Interviewer: The target is homoprotocatechuate catabolism bifunctional isomerase/decarboxylase from Enterobacterales, possibly just one domain of it: MQSGGTLAVIIGDTARKVPAAQVGRYLAGYALANDVSLPESSFYRPAIKAKCRDGFCPLGEIGQLENADRLEIVTEINGVEQDRWSTADLVRSVPELIAAISDFITLQPGDAVLIGTPHQRVEIKPGDEVTVRAAGLPTLTNRVTQAGAAS

The starting design is a 72-residue minibinder: GPPPRFRISIRRSANGRPTSLRVEDPDGRTITILLGEADLPDEEFERRLARLAEALRRFAESERRAYERKRR

Predicted structure:
């Protein structure tokens, strides 16, 4: 199992073909996320996998950010920092990403878009406590159970 | 030919209902969309999921082409 601390953009209103300058109007806010993954095997022919357990992508509480494109995200495993990265290192800003996605997809209220990470994911195992931190957002702490779910 | 650079997967709950779509670039860019719990019949939800998966595939390819153009 692998973990990647990242940012989730929470959609608050139906968004289709939204210009980047207007994206903020469609967002409910932001949350930290622990994007837990199992090994995956296929490309161009999507692997449809039965999920082991619910909670593969724990989300923190929603908060607000003045600038989501200058946010440092830290992931700790059992109290020890294992990863650190900045959203400023991504090729596209959050508004540019949401706008681009909205050209292809209608985003609905309650959808959450995880913006990904530029770094390698961190290995985790059942029993690990994962904490994701970033200034201005509620901290996310979860404990890995079978197949990555947290209580 | 060269292997595809993007992975598309569907995450499902214990009941089999889809809960997320993921497009992953092996070079570190992942776009994951967590689907809100909708009160839709399973068949309708599966059709929506199939349309979303196809749209994400096209989006991932479009992002790859834009990235390659920037590097030139």
């Amino acid at each position: 199992m692998q973990s990647g601390g990242t940012l989730a953009v929470i959609i608050g209103d139906t968004a289709r073909k939204v210009p980047a300058a207007q994206v903020g109007r469609y967002l409910a806010g932001y949350a930290l996320a622990n994007d837990v993954s199992l090994p995956e095997s296929s490309f161009y022919r999507p692997a449809i996998k039965a999920k082991c357990r619910d909670g593969f992508c724990p989300l923190g509480e929603i908060g607000q950010l003045e600038n989501a494109d200058r946010l440092e995200i830290v992931t700790e495993i059992n109290g020890v920092e294992q990863d650190r990265w900045s959203t400023a290192d991504l090729v596209r800003s959050v508004p540019e990403l949401i706008a681009a996605i909205s050209d292809f997809i209608t985003l609905q209220p309650g959808d959450a878009v995880l913006i990904g990470t530029p770094h390698q994911r961190v290995e985790i195992k059942p029993g690990d406590e994962v904490t994701v931190r970033a200034a201005g957002l509620p901290t996310l702490t979860n404990r890995v159970t079978q197949a990555g779910a947290a209580s | 030919g060269p292997p595809p650079r993007f992975r598309i997967s569907i995450r499902r709950s214990a009941n089999g209902r889809p809960t997320s779509l993921r497009v992953e670039d092996p070079d570190g860019r992942t776009i994951t969309i967590l689907l809100g719990e909708a009160d839709l019949p399973d068949e309708e939800f599966e059709r929506r999921l199939a349309r979303l998966a196809e749209a994400l595939r096209r989006f991932a390819e479009s992002e790859r082409r834009a990235y390659e153009r920037k590097r030139r």

How does it sit?

Designer: All structures and outcomes here are computed predictions, not measurements. The binder's third strand pairs with the target's backbone at Ala112, Leu114 and Gly116. Its helix covers a hydrophobic patch, with Phe59 against the target's Ala100, Ile101 and Phe104. Binder Arg11 and Arg22 form salt bridges with target Asp35.

Interviewer: Round one puts alanine in place of Ser13, arginine in place of Gly36 and glutamine in place of Glu63. What happens?

Designer: Predicted affinity rises sharply, and this becomes the parent sequence. Loop residue Arg36 keeps glycine's backbone hydrogen bond to target Asp111 and adds packing on Gly110. On the helix, Gln63 trades a salt bridge with target Arg92 for packing on Val91, while loop residue 13 stays peripheral. The pose also shifts, so no single mutation can take the credit.

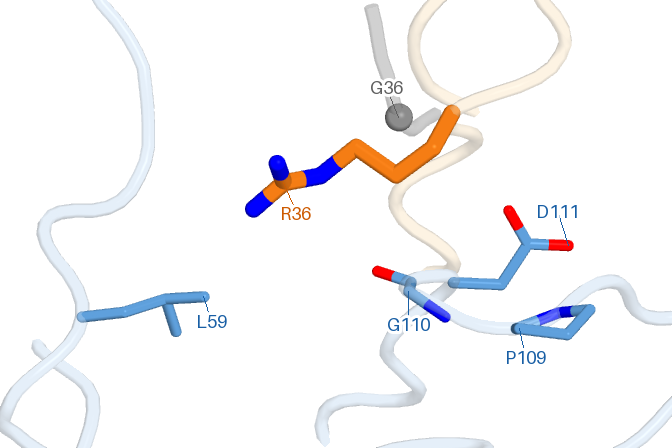
Arginine in place of Gly36 near target Gly110 and Asp111, with the old side chain gray, the new one orange and target residues blue. Only one of the repeated predictions is pictured each time, with dashes for its possible hydrogen bonds; some don't hold up in repeat predictions, and the text doesn't count them.

Interviewer: What about tyrosine in place of Ile33 and proline in place of Ala55?

Designer: Predicted binding is greatly reduced, and the complex has no reliable pose. In the parent, Ile33 reaches from the third strand to target Ile101 and Val113, and Ala55 rests on target Phe104. Tyrosine may be too bulky, or proline may disrupt the helix.

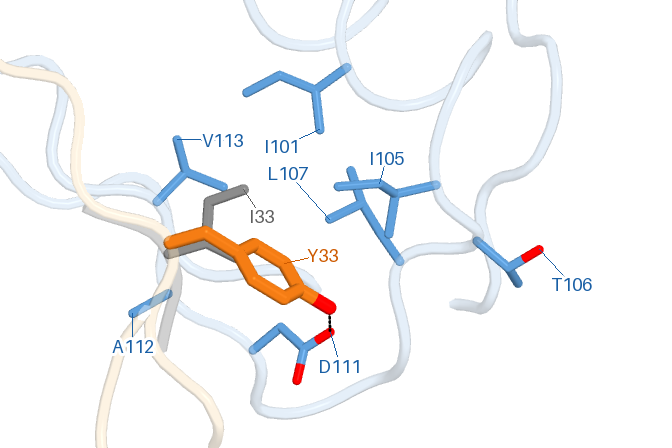
Tyrosine in place of Ile33, with target Ile101, Ile105 and Val113.

Interviewer: And leucine in place of Arg12, on the first strand?

Designer: Predicted affinity is higher, so the mutation carries forward. Arginine has no lasting target contact, whereas leucine grazes the target's Ala50 and Cys52. The pose shifts, bringing binder Leu21 onto target Ile105 and binder Ile31 onto target Leu97 and Ile115, so the benefit may be largely indirect.

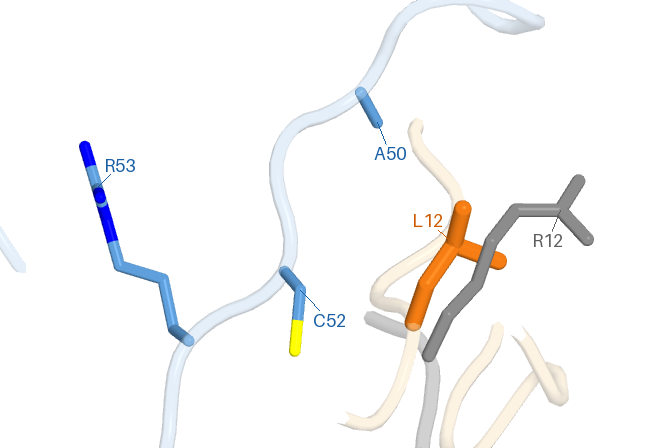
Leucine in place of Arg12, near target Ala50, Cys52 and Arg53.

Interviewer: How do arginine in place of Gly28 and asparagine in place of Ala66 fare?

Designer: They come out far behind in the prediction, with no convincing placement. Gly28, on the third strand, lies near target Arg121, where another positive charge could be unwelcome. Helix residue Ala66 packs against target Arg92, a fit asparagine might spoil.

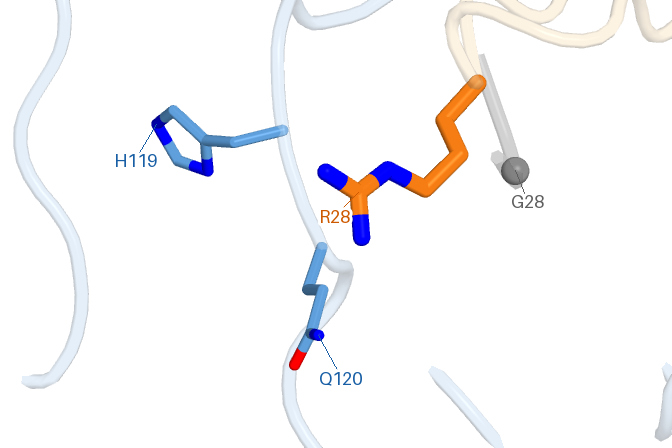
Arginine in place of Gly28, near target His119 and Gln120.

Interviewer: Next come histidine in place of Thr32, asparagine in place of Arg36 and tyrosine in place of Arg58.

Designer: Predicted affinity falls steeply, and the binding mode becomes uncertain. All three original residues touch the target: Thr32 pairs with and packs on Leu114, Arg36 lies against Gln108 and Gly110, and the helix's Arg58 leans on Phe104. Their effects can't be separated here.

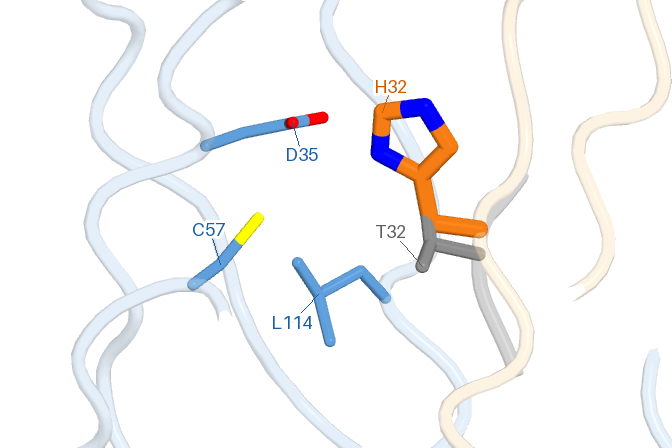
Histidine in place of Thr32, with target Asp35, Cys57 and Leu114.

Interviewer: What of valine in place of Leu12 and phenylalanine in place of Leu56?

Designer: Predicted binding is improved, and both join the parent sequence. Valine brushes target Ala50 and Cys52 much as leucine does. On the helix, phenylalanine packs against target Ile105, which leucine only skims, plausibly because the ring reaches farther. Binder Lys70 also gains target Leu90, although Leu21 and Ile31 lose some packing.

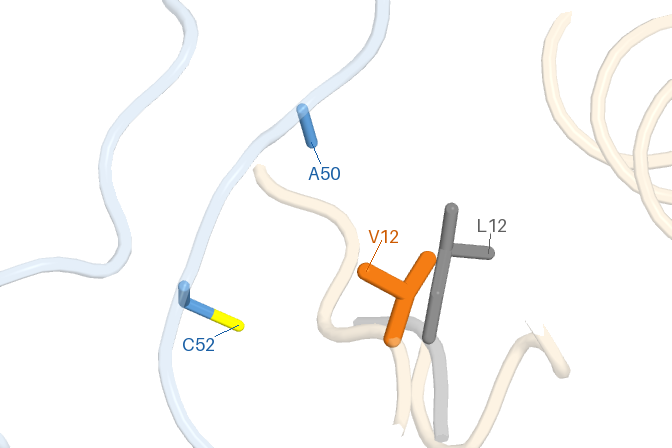
Valine in place of Leu12, beside target Ala50 and Cys52.

Interviewer: Then aspartate in place of Asn15, isoleucine in place of Thr32 and valine in place of Ala38?

Designer: That set is expected to reduce affinity greatly. Loop positions 15 and 38 make no persistent target contact before or after. Ile32 keeps the pairing with target Leu114 but also presses on Asp35, and a hydrocarbon may suit that charged neighbor less than threonine's hydroxyl does.

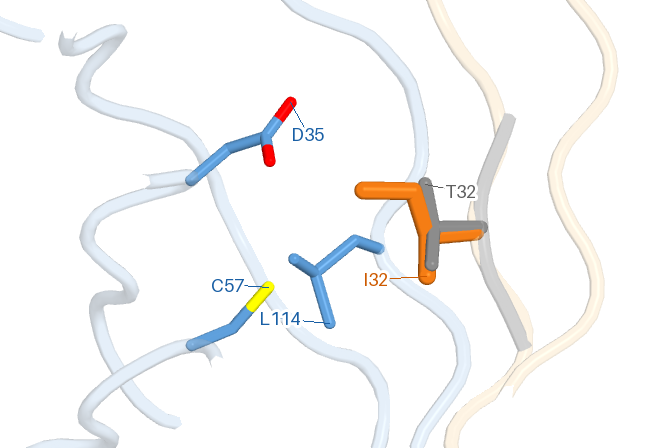
Isoleucine in place of Thr32, with target Asp35, Cys57 and Leu114.

Interviewer: Suppose we take proline in place of Arg36, glutamine in place of Ala55 and lysine in place of Tyr67.

Designer: Predicted affinity is much lower, with no dependable pose. Proline lacks the backbone NH that position 36 probably offers target Asp111. On the helix, glutamine could crowd target Phe104, and lysine removes the ring that packs on target Val91. Any of these might contribute.

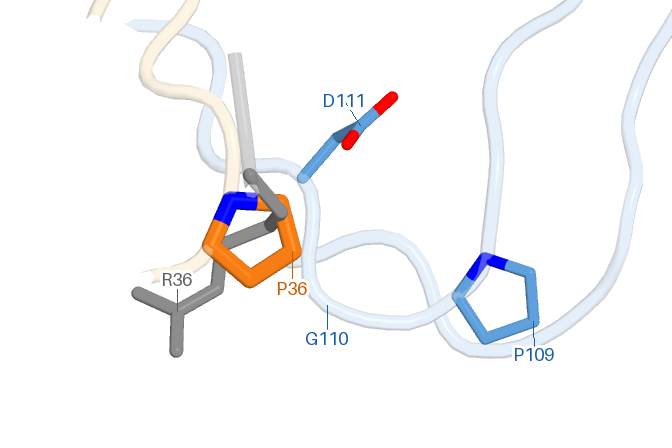
Proline in place of Arg36, beside target Pro109, Gly110 and Asp111.

Interviewer: How about valine in place of Ser9, serine in place of Ala13 and arginine in place of Leu35?

Designer: The variant comes out far behind in the prediction. The pose shifts, and first-strand position 9 goes from grazing target Ser42 to packing on Ala112. Ser13 gains only glancing contact, and third-strand position 35 loses its light touch on target Asp111. Binder Arg11 replaces Arg22 as the partner of target Asp35, while binder Ile33 and Arg36 lose packing.

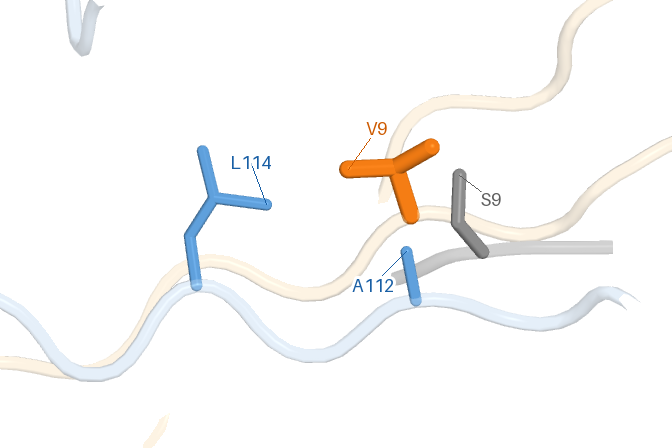
Valine in place of Ser9 near target Ala112 and Leu114, with the old binder laid onto the new pose.

Interviewer: What does tryptophan in place of Phe59 do?

Designer: Predicted binding is drastically reduced, and no trustworthy complex emerges. This helix phenylalanine nestles among the target's Leu97, Ala100, Ile101 and Phe104. The site seems to fit its ring closely, leaving too little room for an indole.

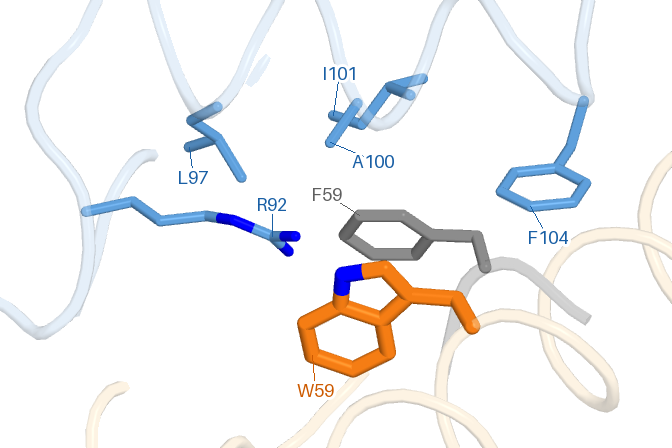
Tryptophan in place of Phe59 among target Leu97, Ala100, Ile101 and Phe104, with the variant laid onto the earlier design's pose.

Interviewer: And lysine in place of Arg7, with isoleucine in place of Thr32?

Designer: Predicted affinity falls a long way. On the first strand, Lys7 reaches target Phe43, where arginine has no stable contact, and Ile32 again meets target Asp35. The binder's helix loses a backbone hydrogen bond from Ser62 to target Arg92, along with Lys70's packing on target Leu90.

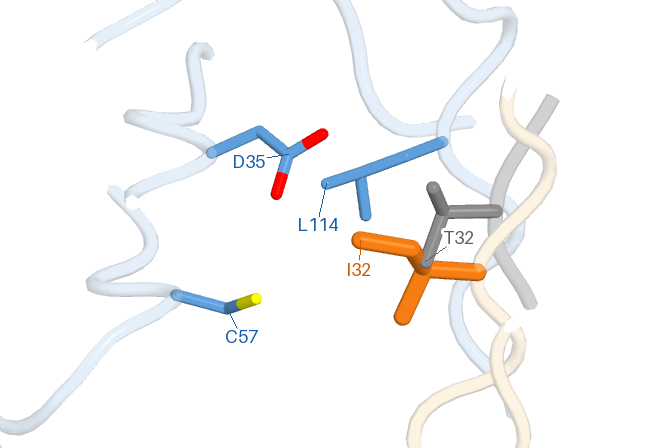
Isoleucine in place of Thr32, near target Asp35, Cys57 and Leu114.

Interviewer: What about isoleucine in place of Thr32 alone?

Designer: It is expected to reduce affinity severely, and this time the pose is unreliable too. So this mutation is enough for a large loss, even though isoleucine generally suits strands. I infer that the space by target Leu114 and Asp35 prefers something small and polar.

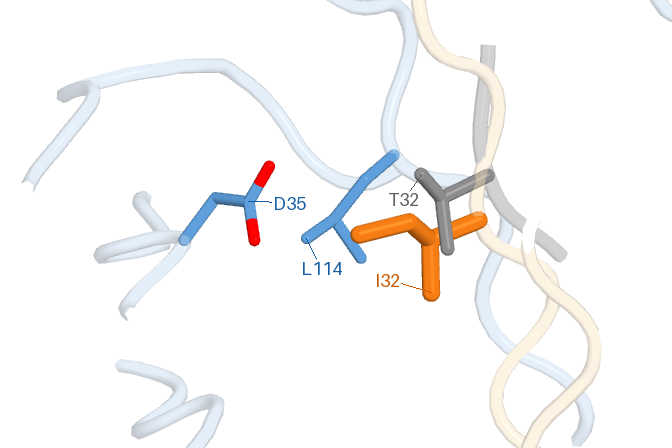
Isoleucine in place of Thr32, with target Asp35 and Leu114.

Interviewer: Now glycine in place of Arg29 and glutamate in place of Ser62.

Designer: Predicted affinity is far lower, without a settled pose. Arg29 only skims target Asp89, Leu90 and Thr117, but glycine could loosen the third strand. Helix residue Ser62 hydrogen-bonds to target Arg92 and packs on Phe104. Glutamate complements arginine's charge, yet may be too long for that space.

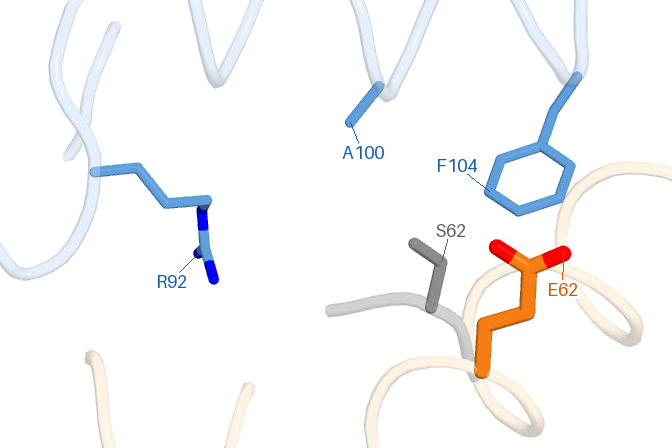
Glutamate in place of Ser62, with target Arg92, Ala100 and Phe104.

Interviewer: How does valine in place of Ser9 do by itself?

Designer: Predicted binding is strongly reduced, and the binder has no clear placement. Serine merely brushes target Ser42, so the contacts don't explain a loss this large.

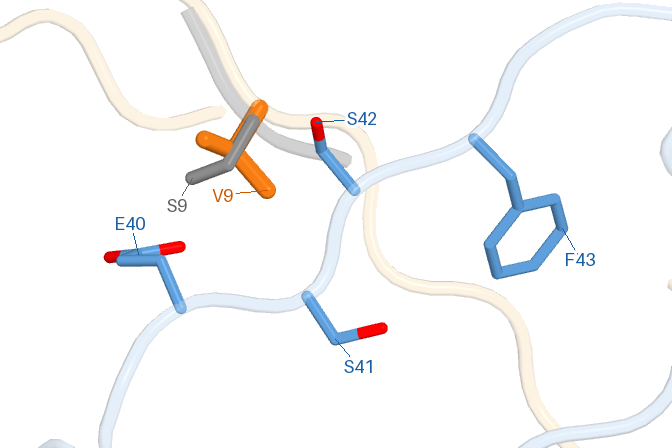
Valine in place of Ser9, near target Glu40, Ser41, Ser42 and Phe43.

Interviewer: And leucine back in place of Phe56?

Designer: Predicted affinity is lower. Packing on target Ile105 fades to a light touch, and binder Ser62 and Lys70 lose contacts, despite gains along the third strand. This isolates phenylalanine's advantage over leucine in this parent sequence.

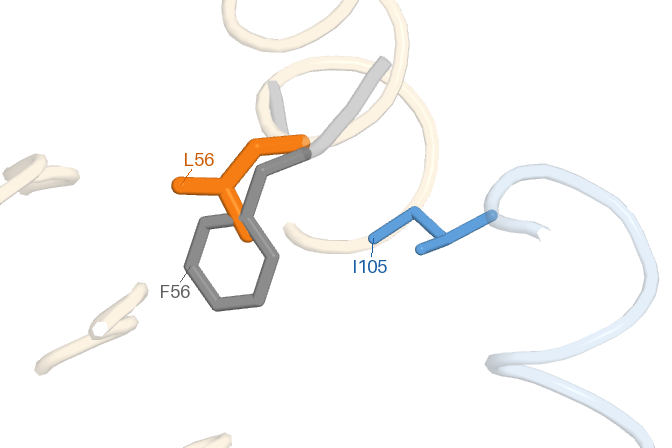
Leucine in place of Phe56, beside target Ile105.

Interviewer: What about glycine back in place of Arg36?

Designer: It comes out far behind in the prediction, with the pose in doubt. Glycine makes the backbone bond to target Asp111 in the starting design, so arginine's value probably lies in packing on Gly110, steadying the loop or supplying positive charge near that aspartate.

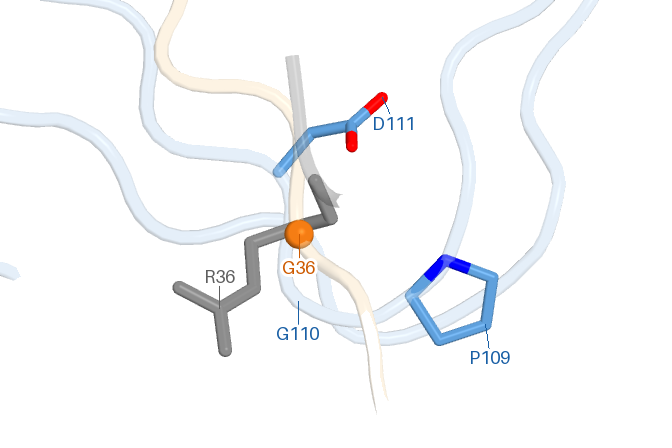
Glycine in place of Arg36, with target Pro109, Gly110 and Asp111.

Interviewer: Then leucine in place of Ile8 and methionine in place of Phe56?

Designer: Predicted binding is essentially unchanged, and the parent sequence stays. First-strand position 8 loses its faint contact with target Phe43 and Tyr44, methionine doesn't hold target Ile105, and binder Phe59 and Ser62 come off target Phe104. The contacts don't explain the tie, but it shows that a ring at 56 isn't always required.

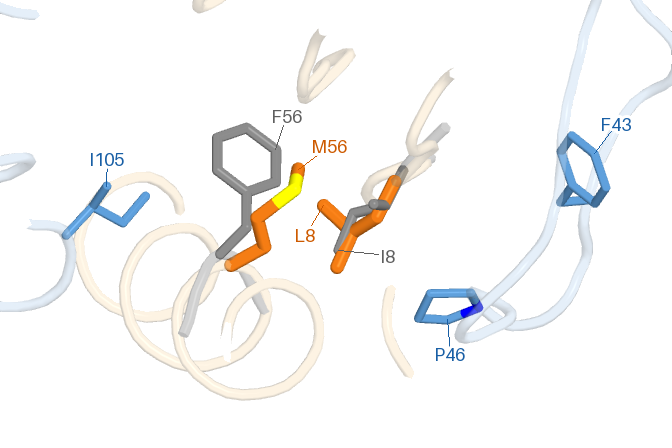
Leucine in place of Ile8 and methionine in place of Phe56, with target Phe43, Pro46 and Ile105.

Interviewer: How do valine in place of Ile8, serine in place of Ala14 and glutamate in place of Arg36 fare?

Designer: Predicted affinity falls heavily, leaving no credible pose. Ile8 hardly meets the target, and loop residue Ala14 has no regular contact. Glutamate brings negative charge near target Asp111, which makes it the likeliest cause, though it isn't isolated.

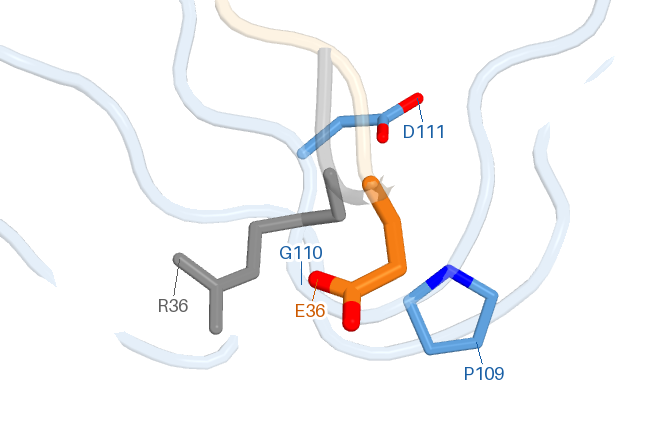
Glutamate in place of Arg36, beside target Pro109, Gly110 and Asp111.

Interviewer: And serine in place of Ala55 with valine in place of Arg58?

Designer: Predicted binding is much reduced, and the arrangement is uncertain. Both original residues pack on target Phe104. Serine adds polarity there, valine lacks arginine's reach, and each favors helices less than the residue it replaces.

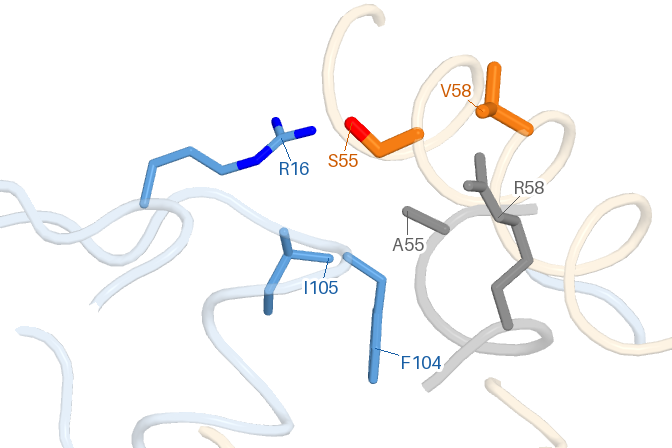
Serine in place of Ala55 and valine in place of Arg58, with target Arg16, Phe104 and Ile105.

Interviewer: Which design is best overall?

Designer: The parent sequence from round six, which carries Val12, Ala13, Arg36, Phe56 and Gln63. Its predicted affinity is far higher than the starting design's, and its interface is modelled with confidence: GPPPRFRISIRVAANGRPTSLRVEDPDGRTITILLREADLPDEEFERRLARLAEAFRRFAESQRRAYERKRR

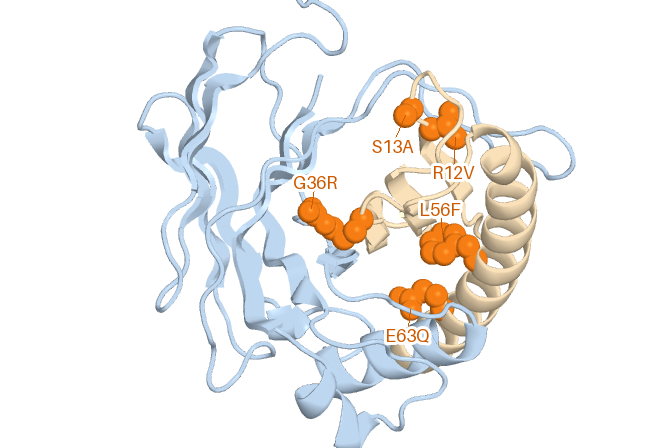
The whole final complex, with the target pale blue, the binder pale orange and side chains that differ from the start as orange spheres.

Interviewer: So what does this target want from a binder?

Designer: The predictions favor a strand and a helix working together. Binder Thr30, Thr32 and Leu34 pair with the target's backbone at Gly116, Leu114 and Ala112, while binder Ile31, Ile33 and Leu34 supply aliphatic packing. Position 32 does best as small, polar threonine, and position 36 as arginine beside target Gly110 and Asp111. Binder Arg22 answers the charge of target Asp35.

On the helix, they favor phenylalanine at 59 in the hydrophobic patch, and phenylalanine over leucine at 56 against target Ile105. Binder Ala55, Arg58 and Ser62 surround target Phe104, and polar Ser62 and Gln63 hydrogen-bond to target Arg92, though these residues are only ever mutated alongside others. Away from the core, binder position 12 suits a modest hydrophobic side chain.

The clearest things to avoid in the binder are tryptophan at 59, isoleucine at 32, glycine at 36 and valine at 9, each of which alone is expected to reduce affinity greatly.